Antibody variants against a DUF488 family protein

An arginine ends the chain of the target, a DUF488 family protein from the Terrabacteria group, and sits beside a helical surface of leucines bordered by charged residues. An antibody Fv directed at this site was varied one mutation at a time. All structures and binding outcomes described here came from computation rather than measurement.

Target sequence: MTSTQVRVQRVYDTRRADGGARVLVDRVWPRGISKKDLHLDDWNSDVAPSSGLRKWYGHDPGKFAEFRRRYHAELREPNARQALERLLDQARDGVLVLLTATKDVEHSHAAVLADLLQR

Starting Fv: VH: EVQLVQSGAEVKKPGSSVKVSCKASGGIFRRYFYSWVRQAPGQGLEWMGGIFSIIDYANYAQKFQGRVTITADESTSTAYMELSSLRSEDTAVYYCARSGSGGGNQFQELLSWGQGTLVTVSS VL: NFMLTQPHSVSESPGKTVTISCTRSSGSIGDNYVYWYQQRPGSAPTTVIYRNSNRPSGVPDRFSGSIDSSSNSASLTISGLKTEDEADYYCQSFDSSVESPVFGGGTKLTVL

Predicted starting complex, target first:
Amino acid sequence: MTSTQVRVQRVYDTRRADGGARVLVDRVWPRGISKKDLHLDDWNSDVAPSSGLRKWYGHDPGKFAEFRRRYHAELREPNARQALERLLDQARDGVLVLLTATKDVEHSHAAVLADLLQR
Amino acid sequence: EVQLVQSGAEVKKPGSSVKVSCKASGGIFRRYFYSWVRQAPGQGLEWMGGIFSIIDYANYAQKFQGRVTITADESTSTAYMELSSLRSEDTAVYYCARSGSGGGNQFQELLSWGQGTLVTVSS
Amino acid sequence: NFMLTQPHSVSESPGKTVTISCTRSSGSIGDNYVYWYQQRPGSAPTTVIYRNSNRPSGVPDRFSGSIDSSSNSASLTISGLKTEDEADYYCQSFDSSVESPVFGGGTKLTVL
């Protein structure tokens, strides 16, 4: 029985994870990175928080609990649900690396997704 | 092949609570929406609520809000429905049902059904 | 909020065709998918049509579902009726405003 592992990594981190699917979970493509250099298996922009939620959050750690609650609500929307299902399939197939440009990975939407996928 | 196996029949007194279980097989438990539907003797189907555990989402029909709690235990692939403050009119067969996966239609789908659990409320 | 109205009962002879209607009271029948369930006496419901017109595996092709925008209704059609088709039939749609399924009142099909 193969155990599923979900990791979060910044797109600017030069170290690569061993094996597994590499999925960008940001809505907007990261500045300064070509698709060639990222070695991406999928760009799942529909799973990302709305622009409004992202702006409200401002990556403020003091808002993280409320951000997570609002982000979970956005994942109820049909397109976001379908996008989440794609991630679930990719996580089931082995190691899944969630890629984000977000600086504070621990308080990012990617960390929220990793927790959802790992549980 | 999906199967939903529910707990056995219960006889309860007015004012008490009942908790019905629904063990799912087939597929990854948290990927599906699980609904609870009841049917009083000689009556139609009545949706009570449901749960989509991957995003910690539970929704309830307004009629049952405040009396029903729907939960899930992902480690045992089991959904639960608890109905409190029972009355004689809560006598019914209680069904769980499971959505399909994919296509973003989970909340509206009751594609596979459990065998039903008769709950009788009598003094 | 809307209701789905079904005839209380329908009957027809073996080998014939029956159509069971499901009329939406407000809004458009096309706004959400329609599902159909068969319930034999003493048994749990089973799905015979999903997403307007699709049959689950194991459901005979003599069961079909359709949508009629002009009458704001869905229909379940059963051709080649068999005595085993005698059951209650429920339609179901979805109210997006409260994210909740809505059932029709059910139709008792008698096969004489």
């Amino acid at each position: 029985m193969t155990s599923t592992q979900v990791r979060v990594q910044r797109v600017y981190d030069t170290r690569r994870a061993d094996g597994g699917a590499r999925v960008l979970v940001d809505r907007v493509w990261p500045r300064g990175i070509s698709k060639k250099d990222l070695h991406l298996d999928d760009w799942n922009s529909d799973v990302a928080p709305s622009s409004g939620l992202r702006k409200w959050y401002g990556h403020d750690p003091g808002k993280f609990a409320e951000f997570r609650r609002r982000y979970h609500a956005e994942l109820r929307e049909p397109n976001a649900r379908q996008a989440l299902e794609r991630l679930l399939d990719q996580a089931r197939d082995g190691v899944l690396v969630l890629l984000t440009a977000t600086k504070d990975v621990e308080h990012s939407h990617a960390a929220v997704l990793a927790d959802l996928l790992q549980r | 092949e999906v199967q939903l196996v529910q707990s056995g029949a219960e006889v309860k007194k007015p004012g008490s609570s009942v908790k019905v279980s629904c063990k799912a097989s087939g597929g990854i438990f948290r990927r599906y929406f699980y609904s609870w539907v009841r049917q009083a003797p000689g009556q139609g189907l009545e949706w009570m609520g449901g749960i989509f555990s991957i995003i910690d989402y539970a929704n309830y029909a307004q009629k049952f809000q405040g009396r029903v709690t729907i939960t899930a235990d992902e480690s045992t692939s089991t959904a639960y429905m608890e109905l409190s403050s029972l009355r004689s009119e809560d006598t019914a067969v209680y069904y769980c049902a499971r959505s399909g996966s994919g296509g973003g239609n989970q909340f509206q789908e009751l594609l596979s059904w459990g065998q039903g659990t008769l709950v009788t409320v009598s003094s | 909020n809307f209701m789905l109205t079904q005839p209380h009962s329908v009957s027809e002879s073996p080998g014939k065709t029956v159509t069971i209607s499901c009329t939406r009271s407000s809004g458009s029948i096309g706004d959400n998918y329609v599902y159909w369930y068969q319930q034999r006496p003493g048994s749990a419901p089973t799905t015979v049509i999903y997403r307007n017109s699709n049959r689950p595996s194991g459901v005979p092709d003599r069961f079909s579902g359709s949508i009629d925008s002009s009458s704001n209704s869905a229909s379940l059609t059963i051709s080649g009726l068999k005595t085993e088709d005698e059951a209650d039939y429920y339609c179901q749609s979805f109210d997006s405003s409260v994210e909740s399924p809505v059932f029709g009142g059910g139709t008792k099909l008698t096969v004489l």

Antibody residues and mutations carry HC or LC for the heavy or light chain, and residues without a prefix belong to the target. Numbering is sequential along each chain. Each mutant was built on and compared with the working design, the best so far, which was initially the starting Fv.

HC I54T changed a CDR-H2 isoleucine that rested against Leu88 and hydrogen-bonded through its backbone to Arg119. The mutation was predicted to impair binding. No reliable pose emerged, but a smaller, more polar side chain probably suited the leucine surface less well.

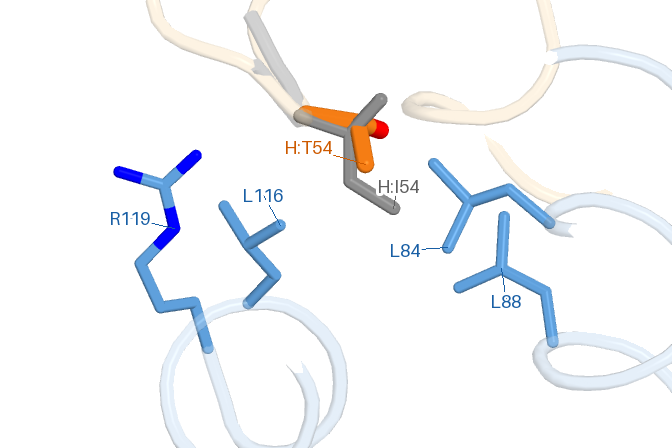
HC I54T is shown with the old side chain in gray, the new one in orange, and target residues Leu84, Leu88, Leu116 and Arg119 in blue. The close-ups each come from a single predicted structure, whose polar contacts are dashed; the text goes by what most predictions agree on, which may be fewer bonds.

Next door, HC I55P replaced an isoleucine lying against Leu75 and Arg76. This mutant was inferior by the score and could not be placed with confidence. Proline restricts the backbone and has less reach, so it may have disturbed both loop shape and packing.

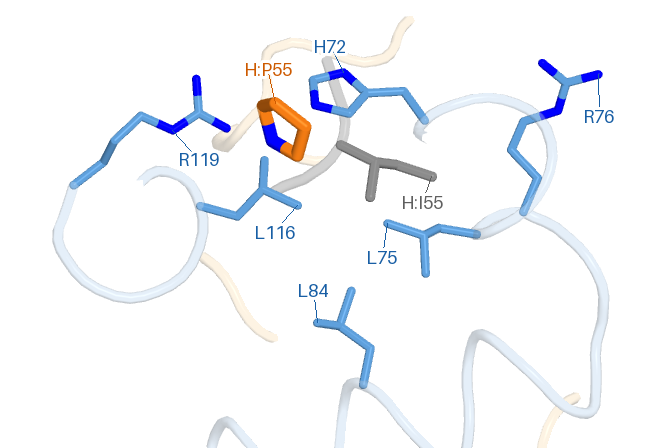
HC I55P is overlaid on the earlier design's pose, near Leu75, Arg76 and Leu84.

HC D56P removed the CDR-H2 aspartate that formed a salt bridge with Arg119. By the model, the mutant was less likely to bind. Its contacts were uncertain, and either the lost charge or the stiffer backbone could have been responsible.

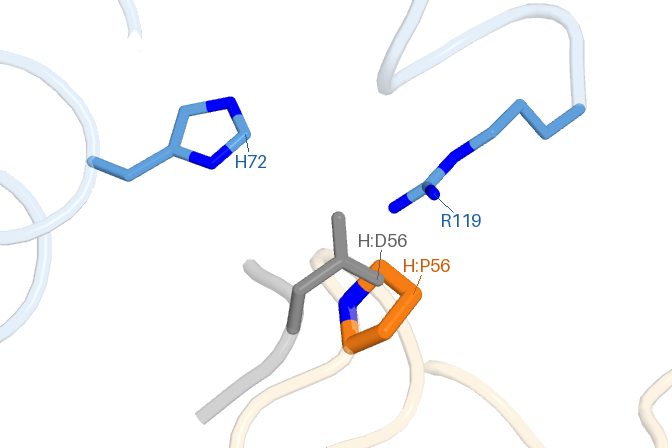
HC D56P is laid onto the earlier design's pose, beside His72 and Arg119.

In CDR-H1, HC R30G replaced an arginine that hydrogen-bonded to the backbone of Leu116 and Arg119 and lay against Arg119 despite their like charges. Binding was predicted to weaken. Although no dependable pose resulted, this suggested that holding the target's chain end was worth some repulsion.

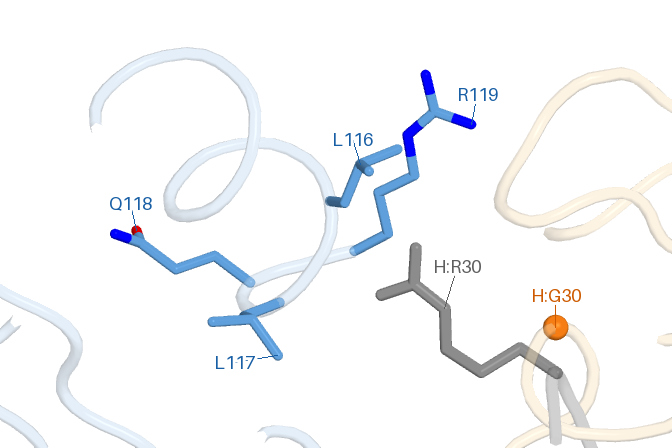
HC R30G appears with Leu116, Leu117, Gln118 and Arg119.

HC I54V shortened the isoleucine touching Leu88 by a single carbon. The mutant was inferior by the score, and its placement was unresolved. Since valine is also nonpolar, side-chain size seemed to matter here apart from polarity.

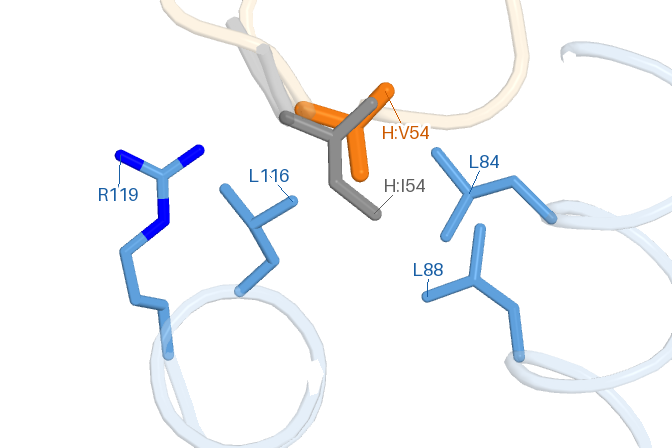
HC I54V is shown among Leu84, Leu88, Leu116 and Arg119.

HC Y57D put an aspartate in place of the CDR-H2 tyrosine that leaned on Arg76. This was predicted to impair binding, and the model settled on no clear arrangement. A broad ring can lie along an arginine, and a short acid may not replace that contact despite its complementary charge.

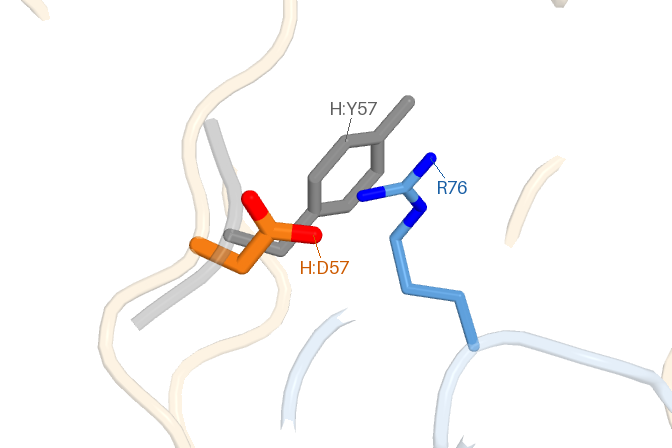
HC Y57D is superimposed on the earlier design's pose, next to Arg76.

HC R31L altered a CDR-H1 arginine that touched Leu88, paired with Asp89 and sat near the like charge of Arg92. The mutant was less likely to bind, by the model. Without a trustworthy pose the cause remained open, though leucine offers less reach and no side-chain hydrogen bonding.

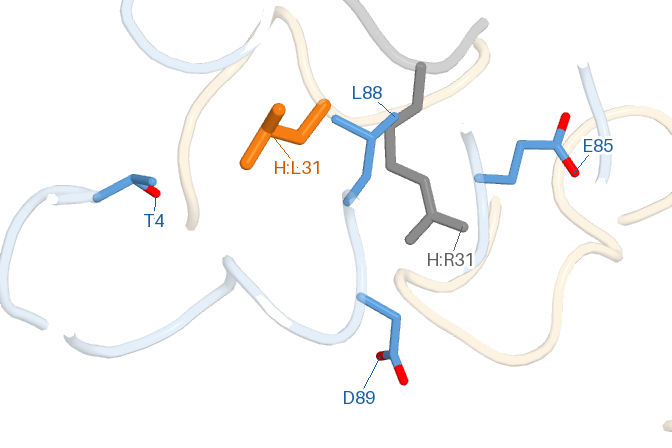
HC R31L is drawn with Thr4, Glu85, Leu88 and Asp89.

HC F52L exchanged a CDR-H2 phenylalanine that only grazed Arg81. The mutation was predicted to improve binding and entered the working design. HC Leu52 made no lasting target contact, but HC Ile55 gained packing against Leu84, and HC Ser101 a hydrogen bond to Arg92. The benefit was probably indirect, with a smaller side chain letting the loops settle differently.

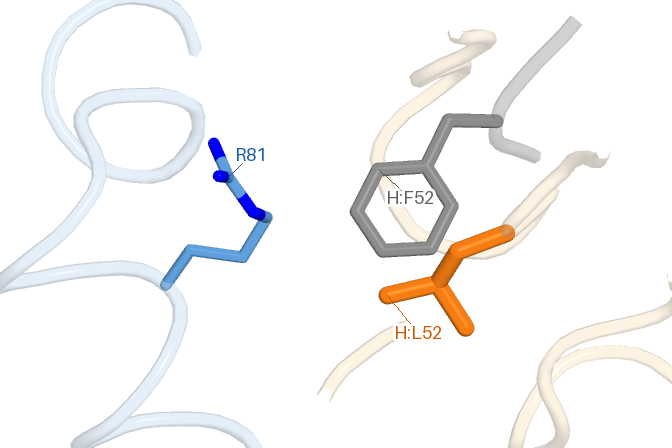
HC F52L is shown near Arg81.

In CDR-H3, HC Q106Y replaced a glutamine that lay against Glu85 and bonded to it through the antibody backbone. Superior by the score, this mutant became the working design. HC Tyr106 spread across Glu85, Leu88 and Asp89 and hydrogen-bonded to Asp89, as the HC Gly104 backbone now did too. A ring tipped with a hydroxyl plausibly suited this partly oily, partly acidic helix.

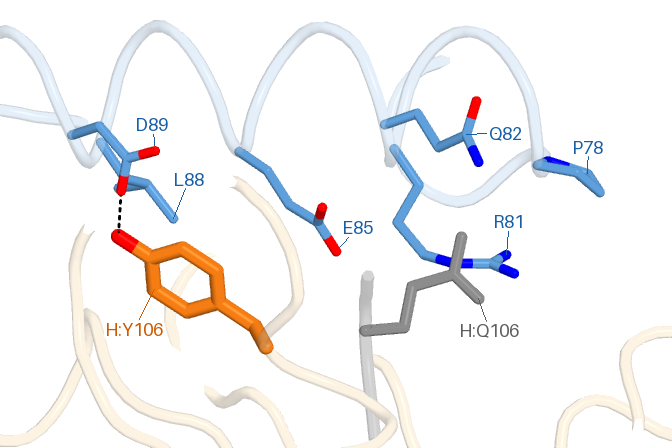
HC Q106Y appears with Arg81, Glu85, Leu88 and Asp89.

HC Y57I substituted a branched aliphatic residue for the tyrosine, which now contacted both Arg76 and Arg81. Predicted binding weakened sharply. The complex could not be modelled reliably, but hydrophobicity alone was apparently no substitute for a flat ring against these arginines.

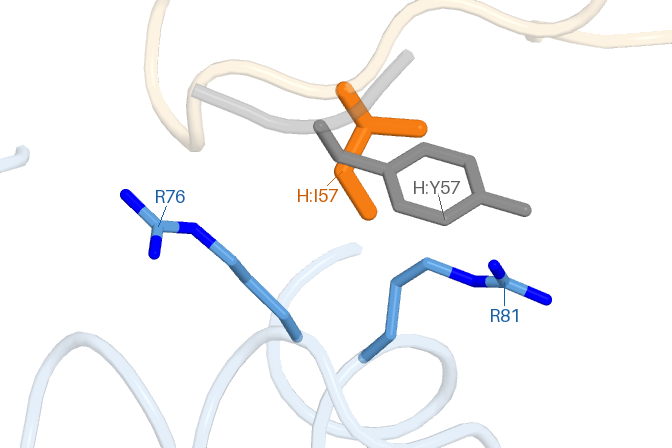
HC Y57I is drawn beside Arg76 and Arg81.

HC I54E introduced a charge where the isoleucine now nestled against Leu116 and Leu117. By the model, this mutant was far less likely to bind. It gave no credible pose, and the cost of burying a carboxylate among leucines was a likely reason.

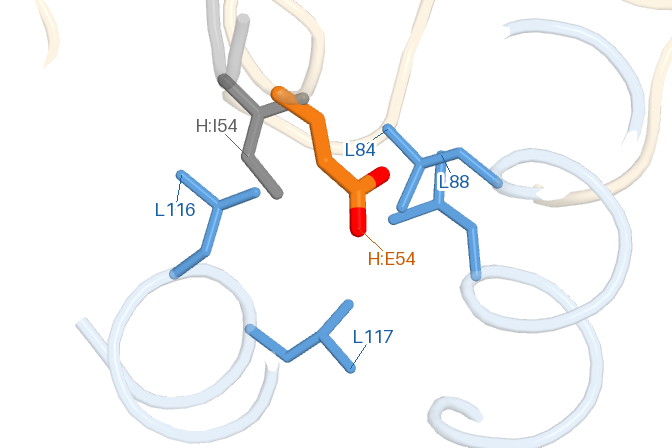
HC I54E is overlaid on the earlier design's pose, among Leu84, Leu88, Leu116 and Leu117.

HC G102N added a side chain to a CDR-H3 glycine whose backbone hydrogen-bonded to Asp89. The result was inferior by the score. HC Asn102 merely brushed Asp89 and Arg92, while HC Tyr57 gained a hydrogen bond to Arg81. Glycine's flexibility may have been what let the backbone approach the acid.

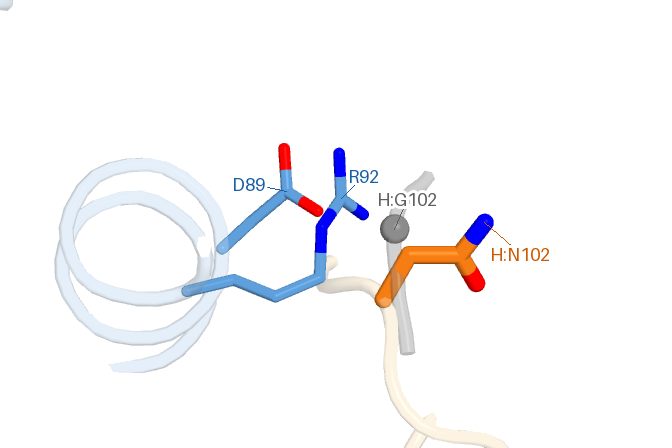
HC G102N is shown with Asp89 and Arg92.

HC R30Q placed a neutral amide where the arginine touched Arg119 and bonded to the backbone of Leu116 and Arg119. It was predicted to impair binding. HC Gln30 kept only the bond to the Arg119 backbone. Arg119 gained a hydrogen bond with the HC Ile54 backbone and a salt bridge with HC Glu74, but Asp89 lost its bond to HC Gly104 and its packing with HC Tyr106. Arginine's length and hydrogen-bond donors seemed better fitted to the target's chain end.

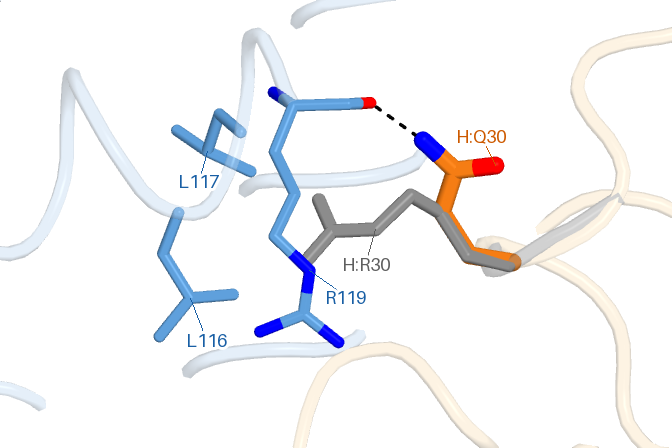
HC R30Q appears beside Leu116, Leu117 and Arg119.

HC G104S changed another CDR-H3 glycine that used its backbone to bond to Asp89. The mutant was far inferior by the score. HC Ser104 lay against Gln82 instead, and Asp89 also lost its hydrogen bonds with HC Gly103 and HC Tyr106, along with the tyrosine's packing. Even a small side chain appeared to shift this stretch of the loop.

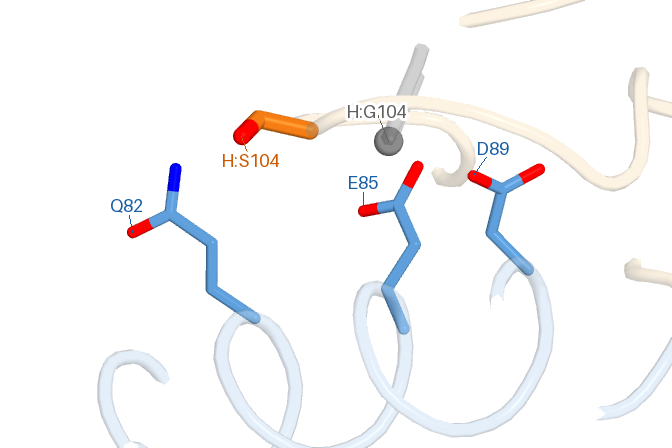
HC G104S is drawn with Gln82, Glu85 and Asp89.

HC Y57D was tried again, now in a working design whose tyrosine spanned Arg76 and Arg81. It was predicted to weaken binding greatly. No firm pose was obtained, but the result again suggested that opposite charge could not stand in for the aromatic surface.

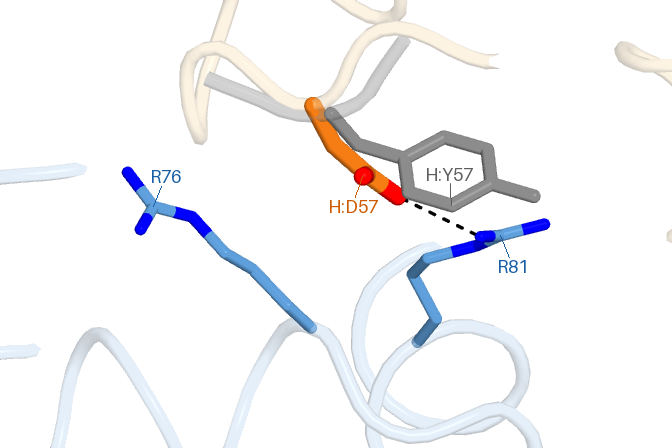
HC Y57D is shown with Arg76 and Arg81.

HC R31Y replaced the arginine that by now touched Leu88 and hydrogen-bonded to Thr4 and the Leu117 backbone. The mutation was predicted to strengthen binding greatly and was carried forward. HC Tyr31 kept the Leu117 bond, fitted against Leu88, Ala91, Arg92 and Leu117, and bonded to Arg92 through its own backbone. Arg92 also gained packing from HC Tyr32 and a hydrogen bond with HC Tyr106, and HC Arg30 reached the Leu117 backbone. Filling this largely nonpolar patch and removing a positive charge near Arg92 probably outweighed the loss of the HC Gly103 and HC Gly104 bonds to Asp89.

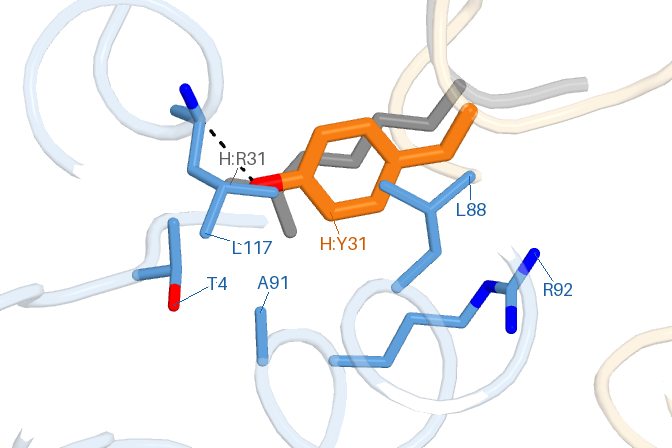
HC R31Y appears among Thr4, Leu88, Ala91, Arg92 and Leu117.

HC Y31H put a smaller ring in place of that tyrosine, with its contacts to Leu88, Ala91, Arg92 and Leu117. The model rated the mutant less likely to bind. HC His31 retained the Leu88 contact and the bond to the Leu117 backbone, but not the remaining packing. HC Arg30 lost its Leu117 bond, while the HC Gly104 backbone gained one to Gln82. Histidine was probably too small and polar to cover the patch.

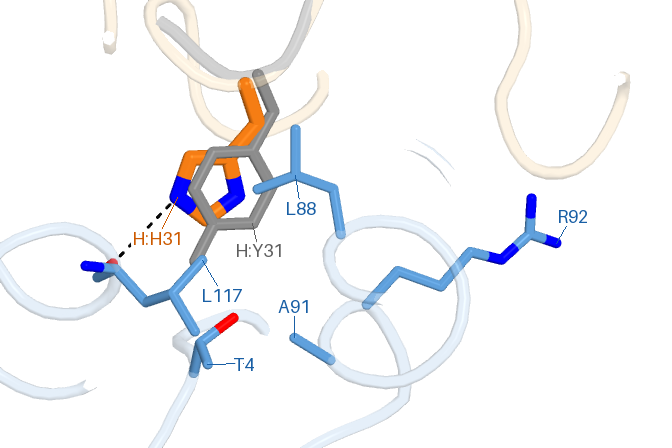
HC Y31H is drawn among Thr4, Leu88, Ala91, Arg92 and Leu117.

The best design overall was HC R31Y/F52L/Q106Y. It was far superior to the starting Fv by the score, and its interface was predicted with confidence.

Final Fv: VH: EVQLVQSGAEVKKPGSSVKVSCKASGGIFRYYFYSWVRQAPGQGLEWMGGILSIIDYANYAQKFQGRVTITADESTSTAYMELSSLRSEDTAVYYCARSGSGGGNYFQELLSWGQGTLVTVSS VL: NFMLTQPHSVSESPGKTVTISCTRSSGSIGDNYVYWYQQRPGSAPTTVIYRNSNRPSGVPDRFSGSIDSSSNSASLTISGLKTEDEADYYCQSFDSSVESPVFGGGTKLTVL

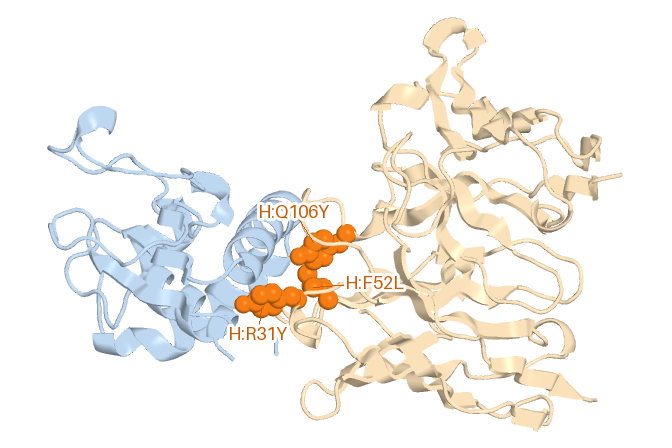
The whole final complex is shown with the target in pale blue, the antibody in pale orange, and the side chains that differ from the start as orange spheres.

For this target, the predictions favored an interface carried by the HC loops. Tyrosines at HC positions 31 and 106 covered the surface around Leu88 while hydrogen-bonding at its edges, and a long donor, HC Arg30, held the backbone from Leu116 to Arg119. The leucines were best met by isoleucines at HC positions 54 and 55, and Arg76 and Arg81 by the ring of HC Tyr57. Leucine was preferred to phenylalanine at HC position 52, just off the contact surface. HC Phe107 and LC Glu99 also engaged Arg81, by packing and a salt bridge respectively, but neither was varied.

The predictions disfavored smaller or polar residues at HC position 54, proline at HC positions 55 and 56, loss of the ring at HC position 57, shorter side chains at HC positions 30 and 31, and side chains added to HC Gly102 or HC Gly104.